The target is a putative 3-methyladenine DNA glycosylase from a Chloroflexota bacterium.

Target sequence: MAEASKRLPRAFYARPTVEVARDMLGKLLVHVAEDGLQRVGRIVETEAYVGPDDAASHARVGRKGRAAVMYGKAGVAYVFFIYGMHYCFNVVTEREDYPGAVLVRAIEPQDPATRGNGPALVCRALHIDRASNGLDLVESNLCMLDAPHIPDPNVRVGPRVNVEYAGAWADKPWRFWIADSAHVSRPRNNGHVFDASMVGLSTGGNGAS

Starting minibinder sequence: MKIKVELDLKDPKDLERYERLKELQDLSGGPGISVAKKDGDIGLVEVSDDFDPEFYKVYEEIMQ

Predicted starting complex, target first:
């Protein structure tokens, strides 16, 4: 099985959050829920929430409440509740005690009858809910599988959605999406072609560069 | 059935509704609900017949 998709290892998530958010594009998010059914979606849009100083992040209030999950080890799911029975799915990045996370904003579901073009739709499509919070993507029934890297010309970068309350942090170019995907949420006409030097991906001496 | 509502963004209650409806539009992926500013002080909200029923329940709660 030379081309079988592999579960992404912890090292994939244990990197700078912006790098993880960009690299998650094109990967497969997979959940085998309690009903025994496997649900799969290709990630087409992400947002990076970069540590405790990021005024747009839940971690801005410190290690308390629901944000405490973000301070765990890289590769852990952070699922939070919003509006009735709707959820948003994030994966924790970087390292223990540092609260980086990537929000999956949109997927292309494997089932063509299913929509995944918004954060709550991602969770609905893959049956991700409160029980998924804290699951380890490296070891559990919720995981991410490797897939071909999306080339830089096909990646768009722009500001995160609905974070105006974050002041200057609202202008950070920390939302990433696949340019031609019909499954990307809105807005998608406000991006630039990805260039790592322009989005601040300046990490010391790792093998990824 | 289509719904069209105008919100007065100078009214604090309508401004809160507008912000919450923007979040709902984003969470739901956008089809079936449109939230935009019209002329700076007016929030225009449109909800289409085929808006997802579970998200429509949230719309109703916001508008109460």
């Amino acid at each position: 099985m030379a081309e079988a998709s592999k579960r992404l290892p912890r090292a994939f998530y244990a990197r700078p959050t912006v790098e993880v958010a960009r690299d998650m594009l094109g990967k497969l998010l997979v959940h085998v829920a309690e009903d025994g059914l496997q649900r799969v979606g290709r990630i087409v849009e992400t947002e990076a929430y970069v540590g405790p100083d990021d005024a747009a992040s839940h971690a801005r209030v410190g290690r308390k409440g629901r944000a405490a999950v973000m301070y765990g080890k890289a590769g852990v799911a952070y699922v939070f509740f919003i509006y009735g029975m709707h959820y948003c799915f994030n994966v924790v990045t970087e390292r223990e005690d540092y609260p980086g996370a990537v929000l999956v904003r949109a997927i292309e579901p494997q089932d063509p009858a299913t929509r995944g073009n918004g954060p709550a739709l991602v969770c609905r499509a893959l049956h991700i809910d409160r029980a998924s919070n804290g699951l380890d993507l490296v070891e559990s029934n919720l995981c991410m599988l490797d897939a071909p890297h999306i080339p830089d010309p096909n990646v768009r970068v722009g500001p995160r959605v609905n974070v105006e309350y974050a002041g200057a942090w609202a202008d950070k170019p920390w939302r990433f999406w696949i340019a031609d995907s019909a499954h990307v949420s809105r807005p998608r006409n406000n991006g630039h072609v990805f260039d790592a030097s322009m989005v601040g991906l300046s990490t010391g001496g790792n093998g990824a560069s | 059935m289509k719904i069209k509502v105008e919100l007065d963004l100078k009214d604090p209650k309508d401004l809160e509704r507008y912000e919450r409806l923007k979040e709902l539009q984003d969470l739901s992926g956008g089809p079936g609900i449109s939230v935009a500013k019209k002329d700076g002080d007016i929030g225009l909200v449109e909800v289409s017949d085929d808006f997802d029923p579970e998200f429509y329940k949230v719309y109703e709660e916001i508008m109460q």

All structures and effects described here come from a model's prediction of the interface, not from measurement.

Round 1 makes Leu27Lys+Glu54Pro in the binder, and the pair is predicted to weaken binding. In the starting design, Leu27 in helix 1 lies against target Ile82, Tyr83 and Ala120, while Glu54 in helix 2 forms a salt bridge with target Arg124. The variant cannot be placed reliably. A charge in a hydrophobic patch or a proline in a helix could each be responsible. The starting design remains the incumbent, the best design so far.

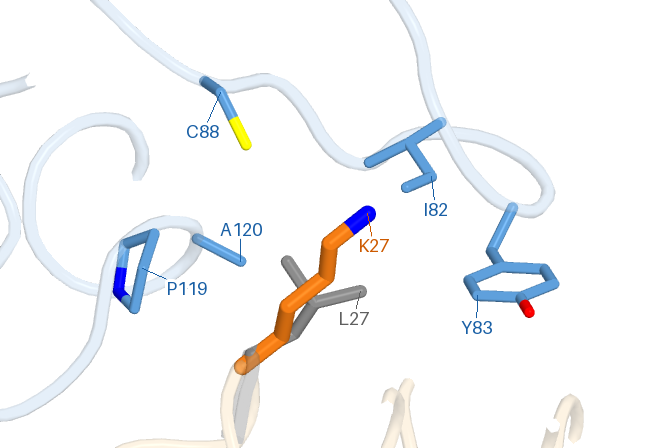
Leu27Lys, overlaid on the earlier pose near target Ile82, Tyr83 and Ala120, with the old side chain gray, the new one orange and target residues blue. Only one of the repeated predictions is pictured each time, with dashes for its possible hydrogen bonds; only those that persist from model to model count as bonds in the text.

With Phe55Val, in round 2, the design is less likely to bind, by the model. Phe55 in helix 2 rests on target His86, Ala120, Leu121 and Arg124. Valine may be too short to span this surface, although its contacts are uncertain.

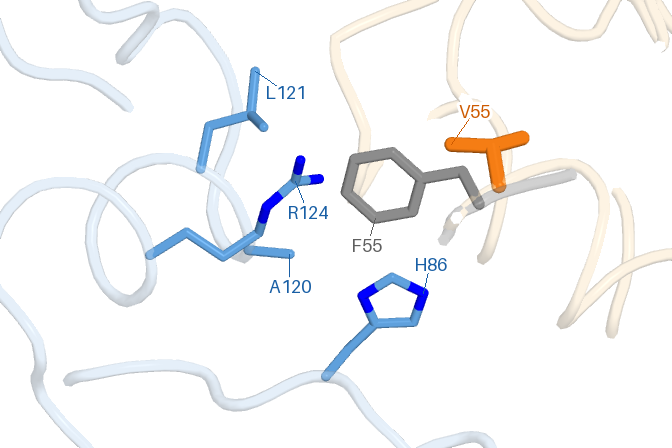
Phe55Val beside target His86, Ala120, Leu121 and Arg124.

Round 3, Ser28Leu, is predicted to be neutral and is not kept. Ser28 in helix 1 has a backbone hydrogen bond to target Arg115, whereas leucine only grazes target Asn117, Gly118 and Leu121. Binder Asp26 gains contact with target Asn162, and binder Gly29 a backbone hydrogen bond with target Arg186. Losses, including the salt bridge from binder Lys22 to target Glu164, may offset these gains.

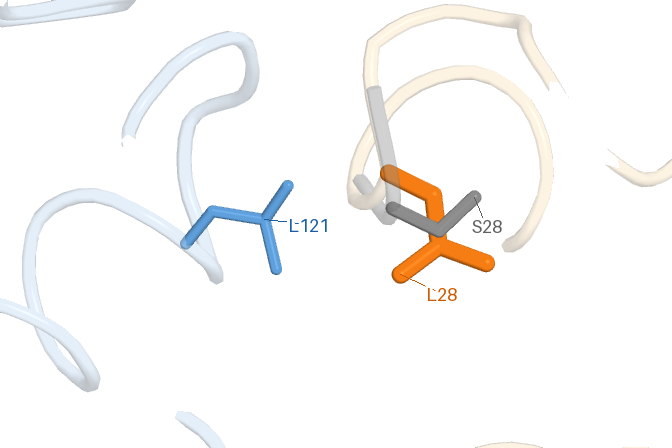
Ser28Leu next to target Leu121.

In round 4, Glu23Ile+Phe55Ile leaves predicted binding about the same, and the incumbent stands. Ile23 in helix 1 still touches target Tyr83 but lacks the glutamate's hydrogen bond to it. Ile55 gives up the phenylalanine's packing and merely brushes target Arg115. The interface rearranges, perhaps in compensation: binder Leu27 trades packing on target Ala120 for His86 and Pro119, and binder Phe51 reaches target Arg115.

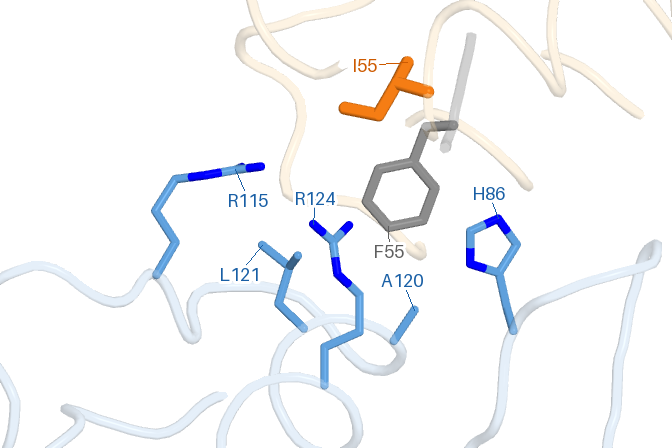
Phe55Ile with target His86, Arg115, Ala120, Leu121 and Arg124.

Glu23Val+Gly29Arg, in round 5, is predicted to impair binding. Valine cannot reproduce the hydrogen bond to target Tyr83, and arginine adds bulk to the loop where the backbone of binder Gly29 bonds with target Asn117. The model finds no dependable pose, and the two effects cannot be separated.

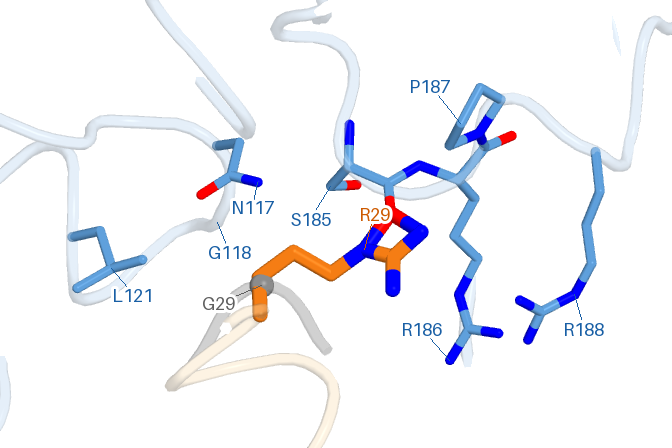
Gly29Arg near target Asn117, Gly118 and Ser185 through Arg188.

Round 6 introduces Pro31Glu, which is predicted to strengthen binding greatly. The loop proline hardly meets target Arg115, but the glutamate forms a salt bridge with target Arg186. Binder Gly29 now pairs with the backbone of that arginine and binder Asp26 meets target Asn162, while binder Ser28 and Phe55 let go of target Arg115 and Arg124, respectively. The same two secondary gains appear in the neutral round 3, so the new charge pair is the likelier cause, possibly helped by a loop freed of proline. This variant becomes the incumbent.

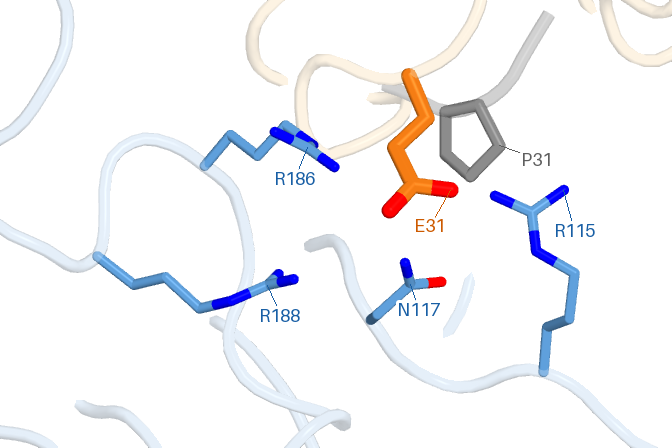
Pro31Glu with target Arg115, Asn117, Arg186 and Arg188.

Adding Gly29Arg+Glu54Leu in round 7 is predicted to be strongly deleterious. In the incumbent, Gly29 holds the backbone of target Arg186 and Glu54 leans on target Arg124. No trustworthy pose emerges for the variant. Arginine may crowd the loop and be repelled by the target's own arginines, though the leucine could also contribute.

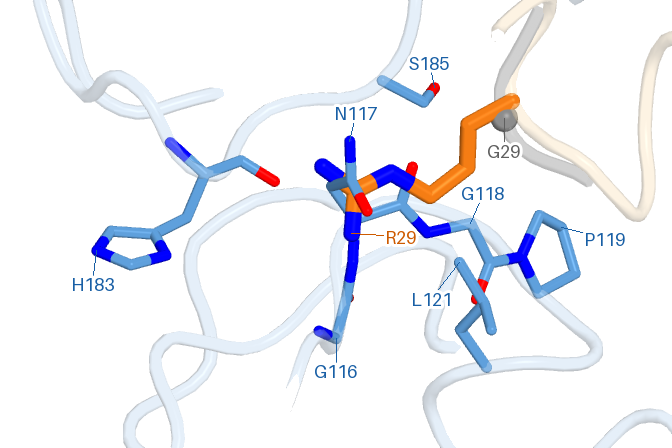
Gly29Arg, overlaid on the earlier pose near target Asn117, Gly118, His183 and Ser185.

Round 8, Asp52Glu, makes the design far less likely to bind, by the model. Asp52, in a loop, forms a salt bridge with target Arg124. The longer glutamate keeps it and adds another with target Arg115, and binder Phe55 regains contact with target Arg124. These contacts do not explain the decline.

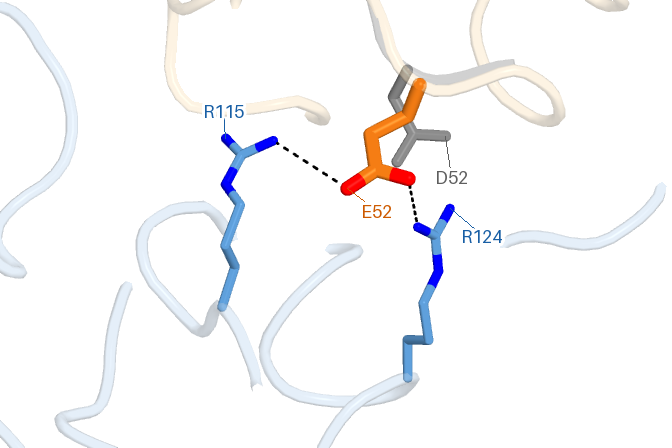
Asp52Glu with target Arg115 and Arg124.

In round 9, Arg20Glu is predicted to weaken binding. Both side chains at this helix 1 position touch target Tyr83. After the swap, however, binder Glu23 loses its hydrogen bond to that tyrosine and binder Asp26 leaves target Asn162. A second acid one turn from Glu23 may unsettle it, outweighing gains such as a salt bridge from binder Glu31 to target Arg115.

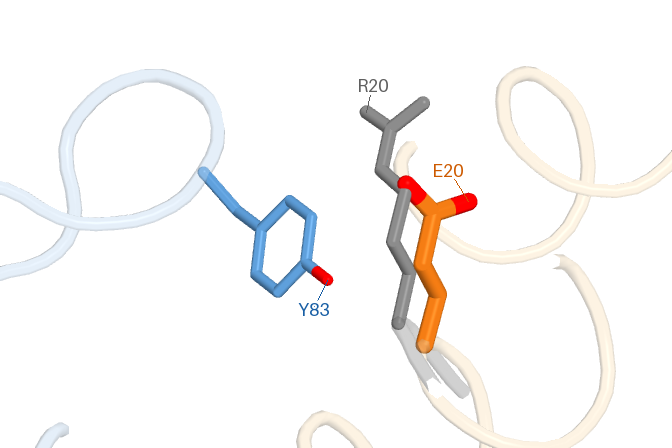
Arg20Glu beside target Tyr83.

Arg20Asn+Phe55Tyr follows in round 10 and is predicted to impair binding severely. The swaps alter a contact with target Tyr83 and the ring that sits on target His86, Ala120 and Leu121. The resulting pose is uncertain, and this round alone cannot assign the loss to either swap.

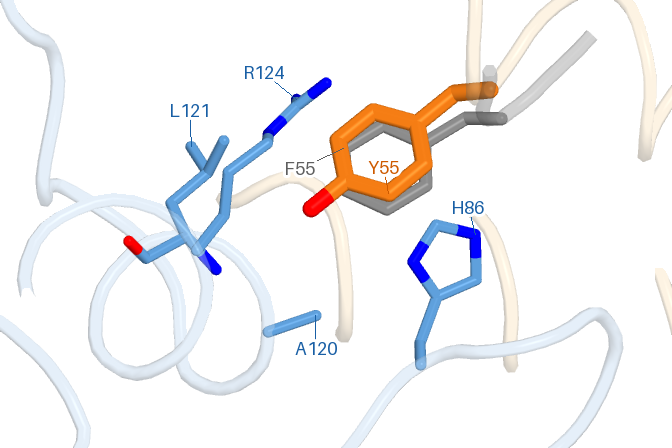
Phe55Tyr among target His86, Ala120, Leu121 and Arg124.

Round 11 combines Glu23Thr+Gly29Trp, predicted to be highly deleterious. Threonine is probably too short to match the contacts of Glu23 with target Ile82 and Tyr83, and tryptophan may obstruct the loop's approach to target Arg186. Without a reliable pose, both explanations are tentative.

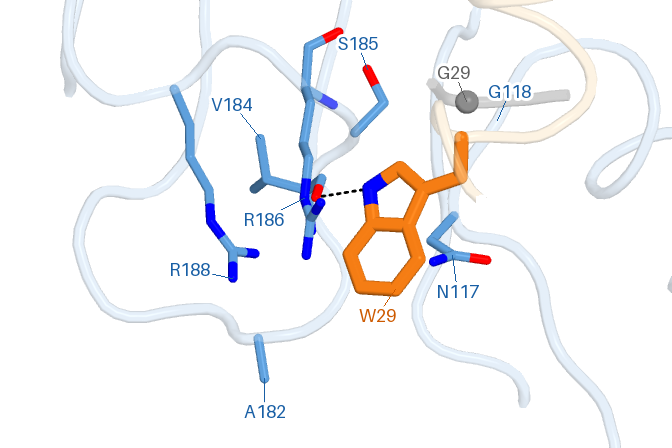
Gly29Trp near target Asn117, Gly118, Ser185 and Arg186.

The single swap Leu27Asn, in round 12, is predicted to weaken binding sharply. Asparagine retains the backbone hydrogen bond with target Ala120 and the contact with target Ile82, but loses leucine's packing against target Tyr83 and Ala120. Binder Glu23 also disengages from target Tyr83, and binder Asp26 from target Asn162. A hydrophobic side chain here appears to support the surrounding interface.

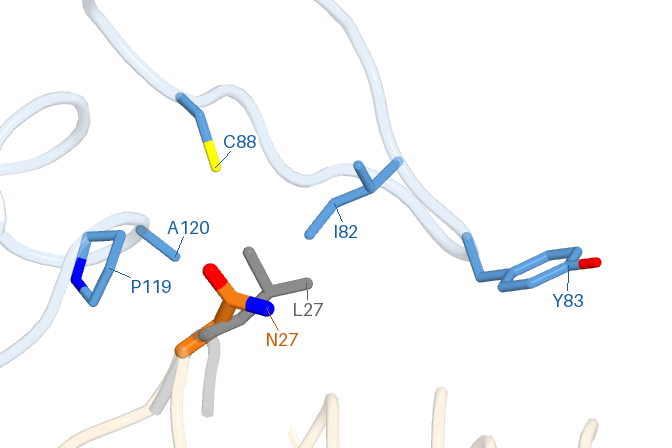
Leu27Asn with target Ile82, Tyr83, Cys88, Pro119 and Ala120.

With Gly29Trp alone, in round 13, the design is much less likely to bind, by the model. The incumbent's backbone pairing with target Arg186 gives way to an ill-defined complex. This swap is thus damaging without its round 11 partner, plausibly because the loop needs glycine's small size or flexibility.

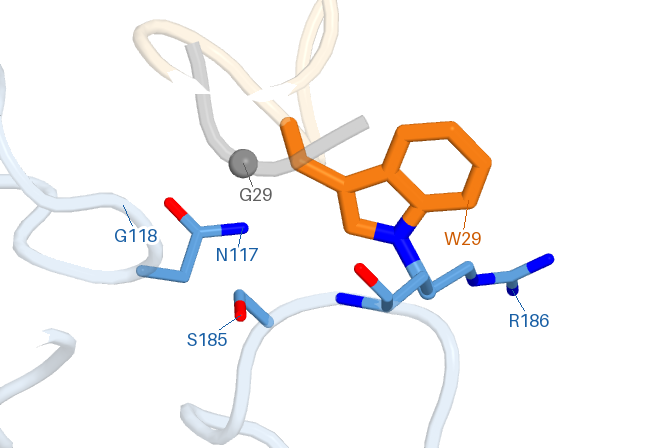
Gly29Trp beside target Asn117, Gly118, Ser185 and Arg186.

Round 14, Glu31Thr+Phe55Tyr, is predicted to impair binding greatly. Threonine removes the charge that pairs with target Arg186, and tyrosine adds a hydroxyl to the ring lying on target His86, Ala120 and Leu121. Either could explain why the model cannot settle on a pose.

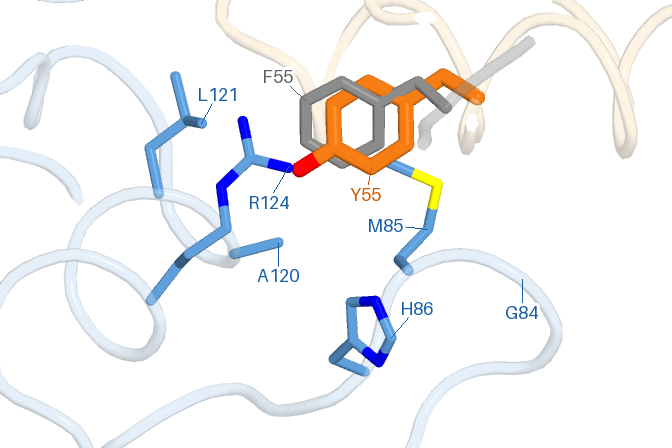
Phe55Tyr with target Gly84, Met85, His86, Ala120, Leu121 and Arg124.

Val58His, in round 15, is predicted to be neutral. Histidine preserves this helix 2 position's contact with target Tyr83, reaches target Met85 and hydrogen-bonds to target His86. The site seems to accept a larger, polar residue, but the added contacts bring no clear advantage and the swap is not kept.

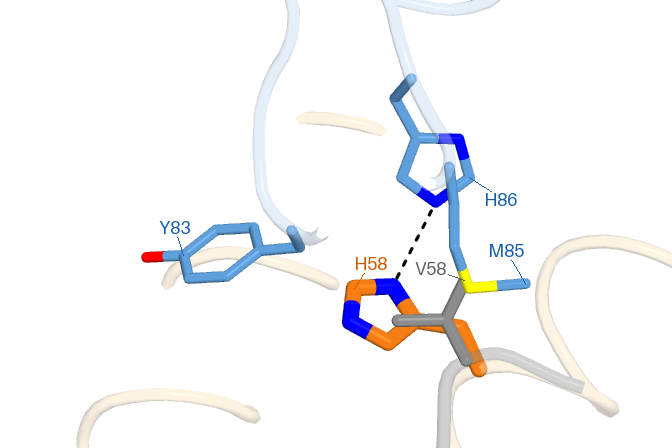
Val58His beside target Tyr83, Met85 and His86.

Round 16 tests Phe55Tyr by itself, and it is predicted to be strongly deleterious. Phenylalanine nestles against target His86, Ala120 and Leu121, whereas the tyrosine variant has no well-defined placement. The hydroxyl may clash or be costly to bury in this largely nonpolar spot. This swap could suffice to explain rounds 10 and 14, although their other swaps need not be harmless.

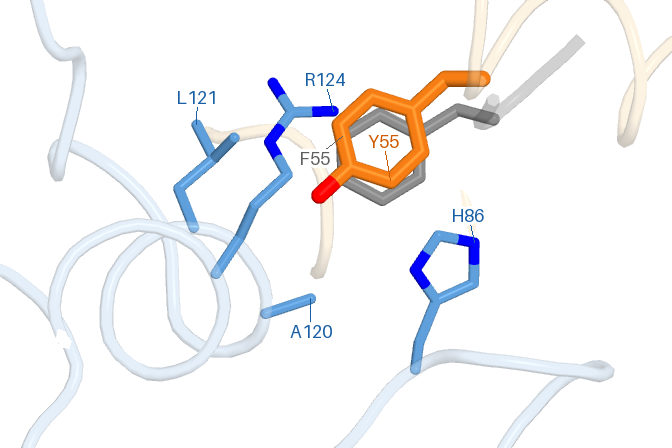
Phe55Tyr near target His86, Ala120, Leu121 and Arg124.

In round 17, Glu23Arg+Glu54Asp is predicted to weaken binding substantially. Arg23 stays against target Tyr83 but loses the hydrogen bond to it and the contact with target Ile82. Asp54 leaves target Arg124 and only skims target Met85. Either loss may matter, and new packing by binder Leu27 and Val58 apparently does not compensate.

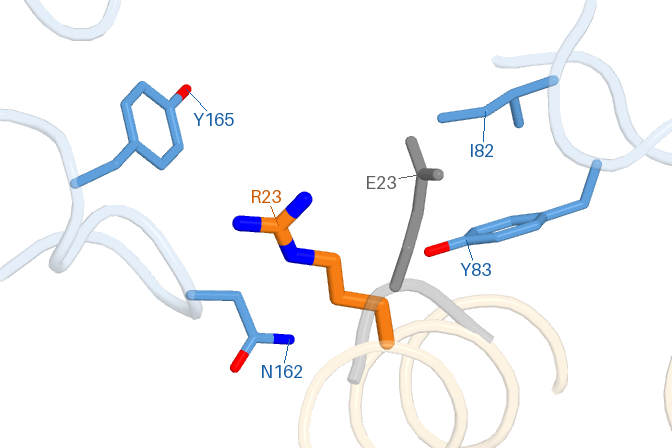
Glu23Arg with target Ile82, Tyr83, Asn162 and Tyr165.

Round 18 makes Glu23Gln+Gln25Tyr, which is predicted to improve binding. Gln23 drops the charge yet keeps the packing on target Ile82 and Tyr83 and the hydrogen bond to the latter. Gln25, also in helix 1, has no stable partner, but tyrosine there lies against target Arg186 and Pro187. Binder Leu27 also gains target His86. An aromatic ring suits the flat faces of arginine and proline, making Tyr25 a plausible contributor, though neither swap is tested alone. Both enter the incumbent.

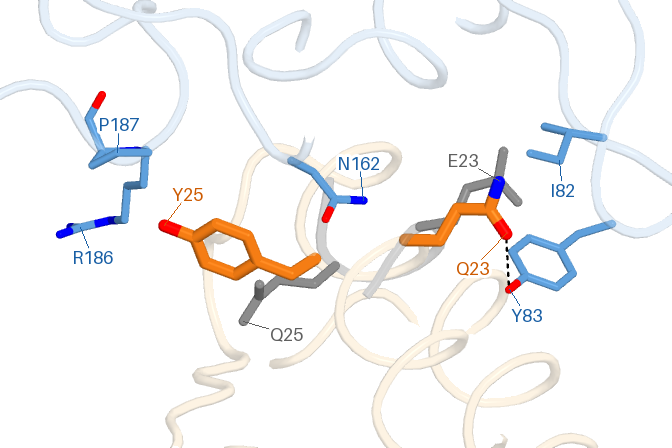
Glu23Gln+Gln25Tyr with target Ile82, Tyr83, Asn162, Arg186 and Pro187.

The best design overall carries Glu23Gln+Gln25Tyr+Pro31Glu. By the model, it is far more likely to bind than the starting design, and its interface is predicted with confidence.

Final sequence: MKIKVELDLKDPKDLERYERLKQLYDLSGGEGISVAKKDGDIGLVEVSDDFDPEFYKVYEEIMQ

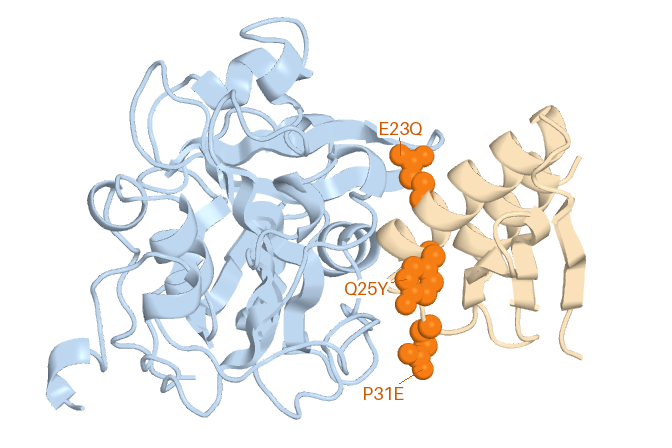
The final complex, with the target pale blue, the binder pale orange and the side chains of Glu23Gln+Gln25Tyr+Pro31Glu as orange spheres.

The predictions favor a binder with a hydrophobic center bordered by acids that meet the target's arginines. At the center, binder Leu27 and Phe55 cover target Ile82, Tyr83, His86, Ala120 and Leu121. Around them, binder Glu31, the source of the largest predicted gain, pairs with target Arg186, binder Asp26 with target Arg105, and binder Asp52 with target Arg115 and Arg124. Binder Lys22 adds a salt bridge to target Glu164, though neither it nor Asp26 is varied. The predictions also favor glycine at binder position 29, and a hydrogen-bonding glutamine at 23 together with tyrosine at 25. Positions 28 and 58 tolerate the swaps tried.

The model disfavors polar or charged residues at binder position 27, bulk at 29, and glutamate at 20 or 52. At position 55 it disfavors valine and tyrosine, while isoleucine is tolerated alongside Glu23Ile in a rearranged interface. Even swaps that look conservative, such as Phe55Tyr and Asp52Glu, can carry a large predicted cost against this target.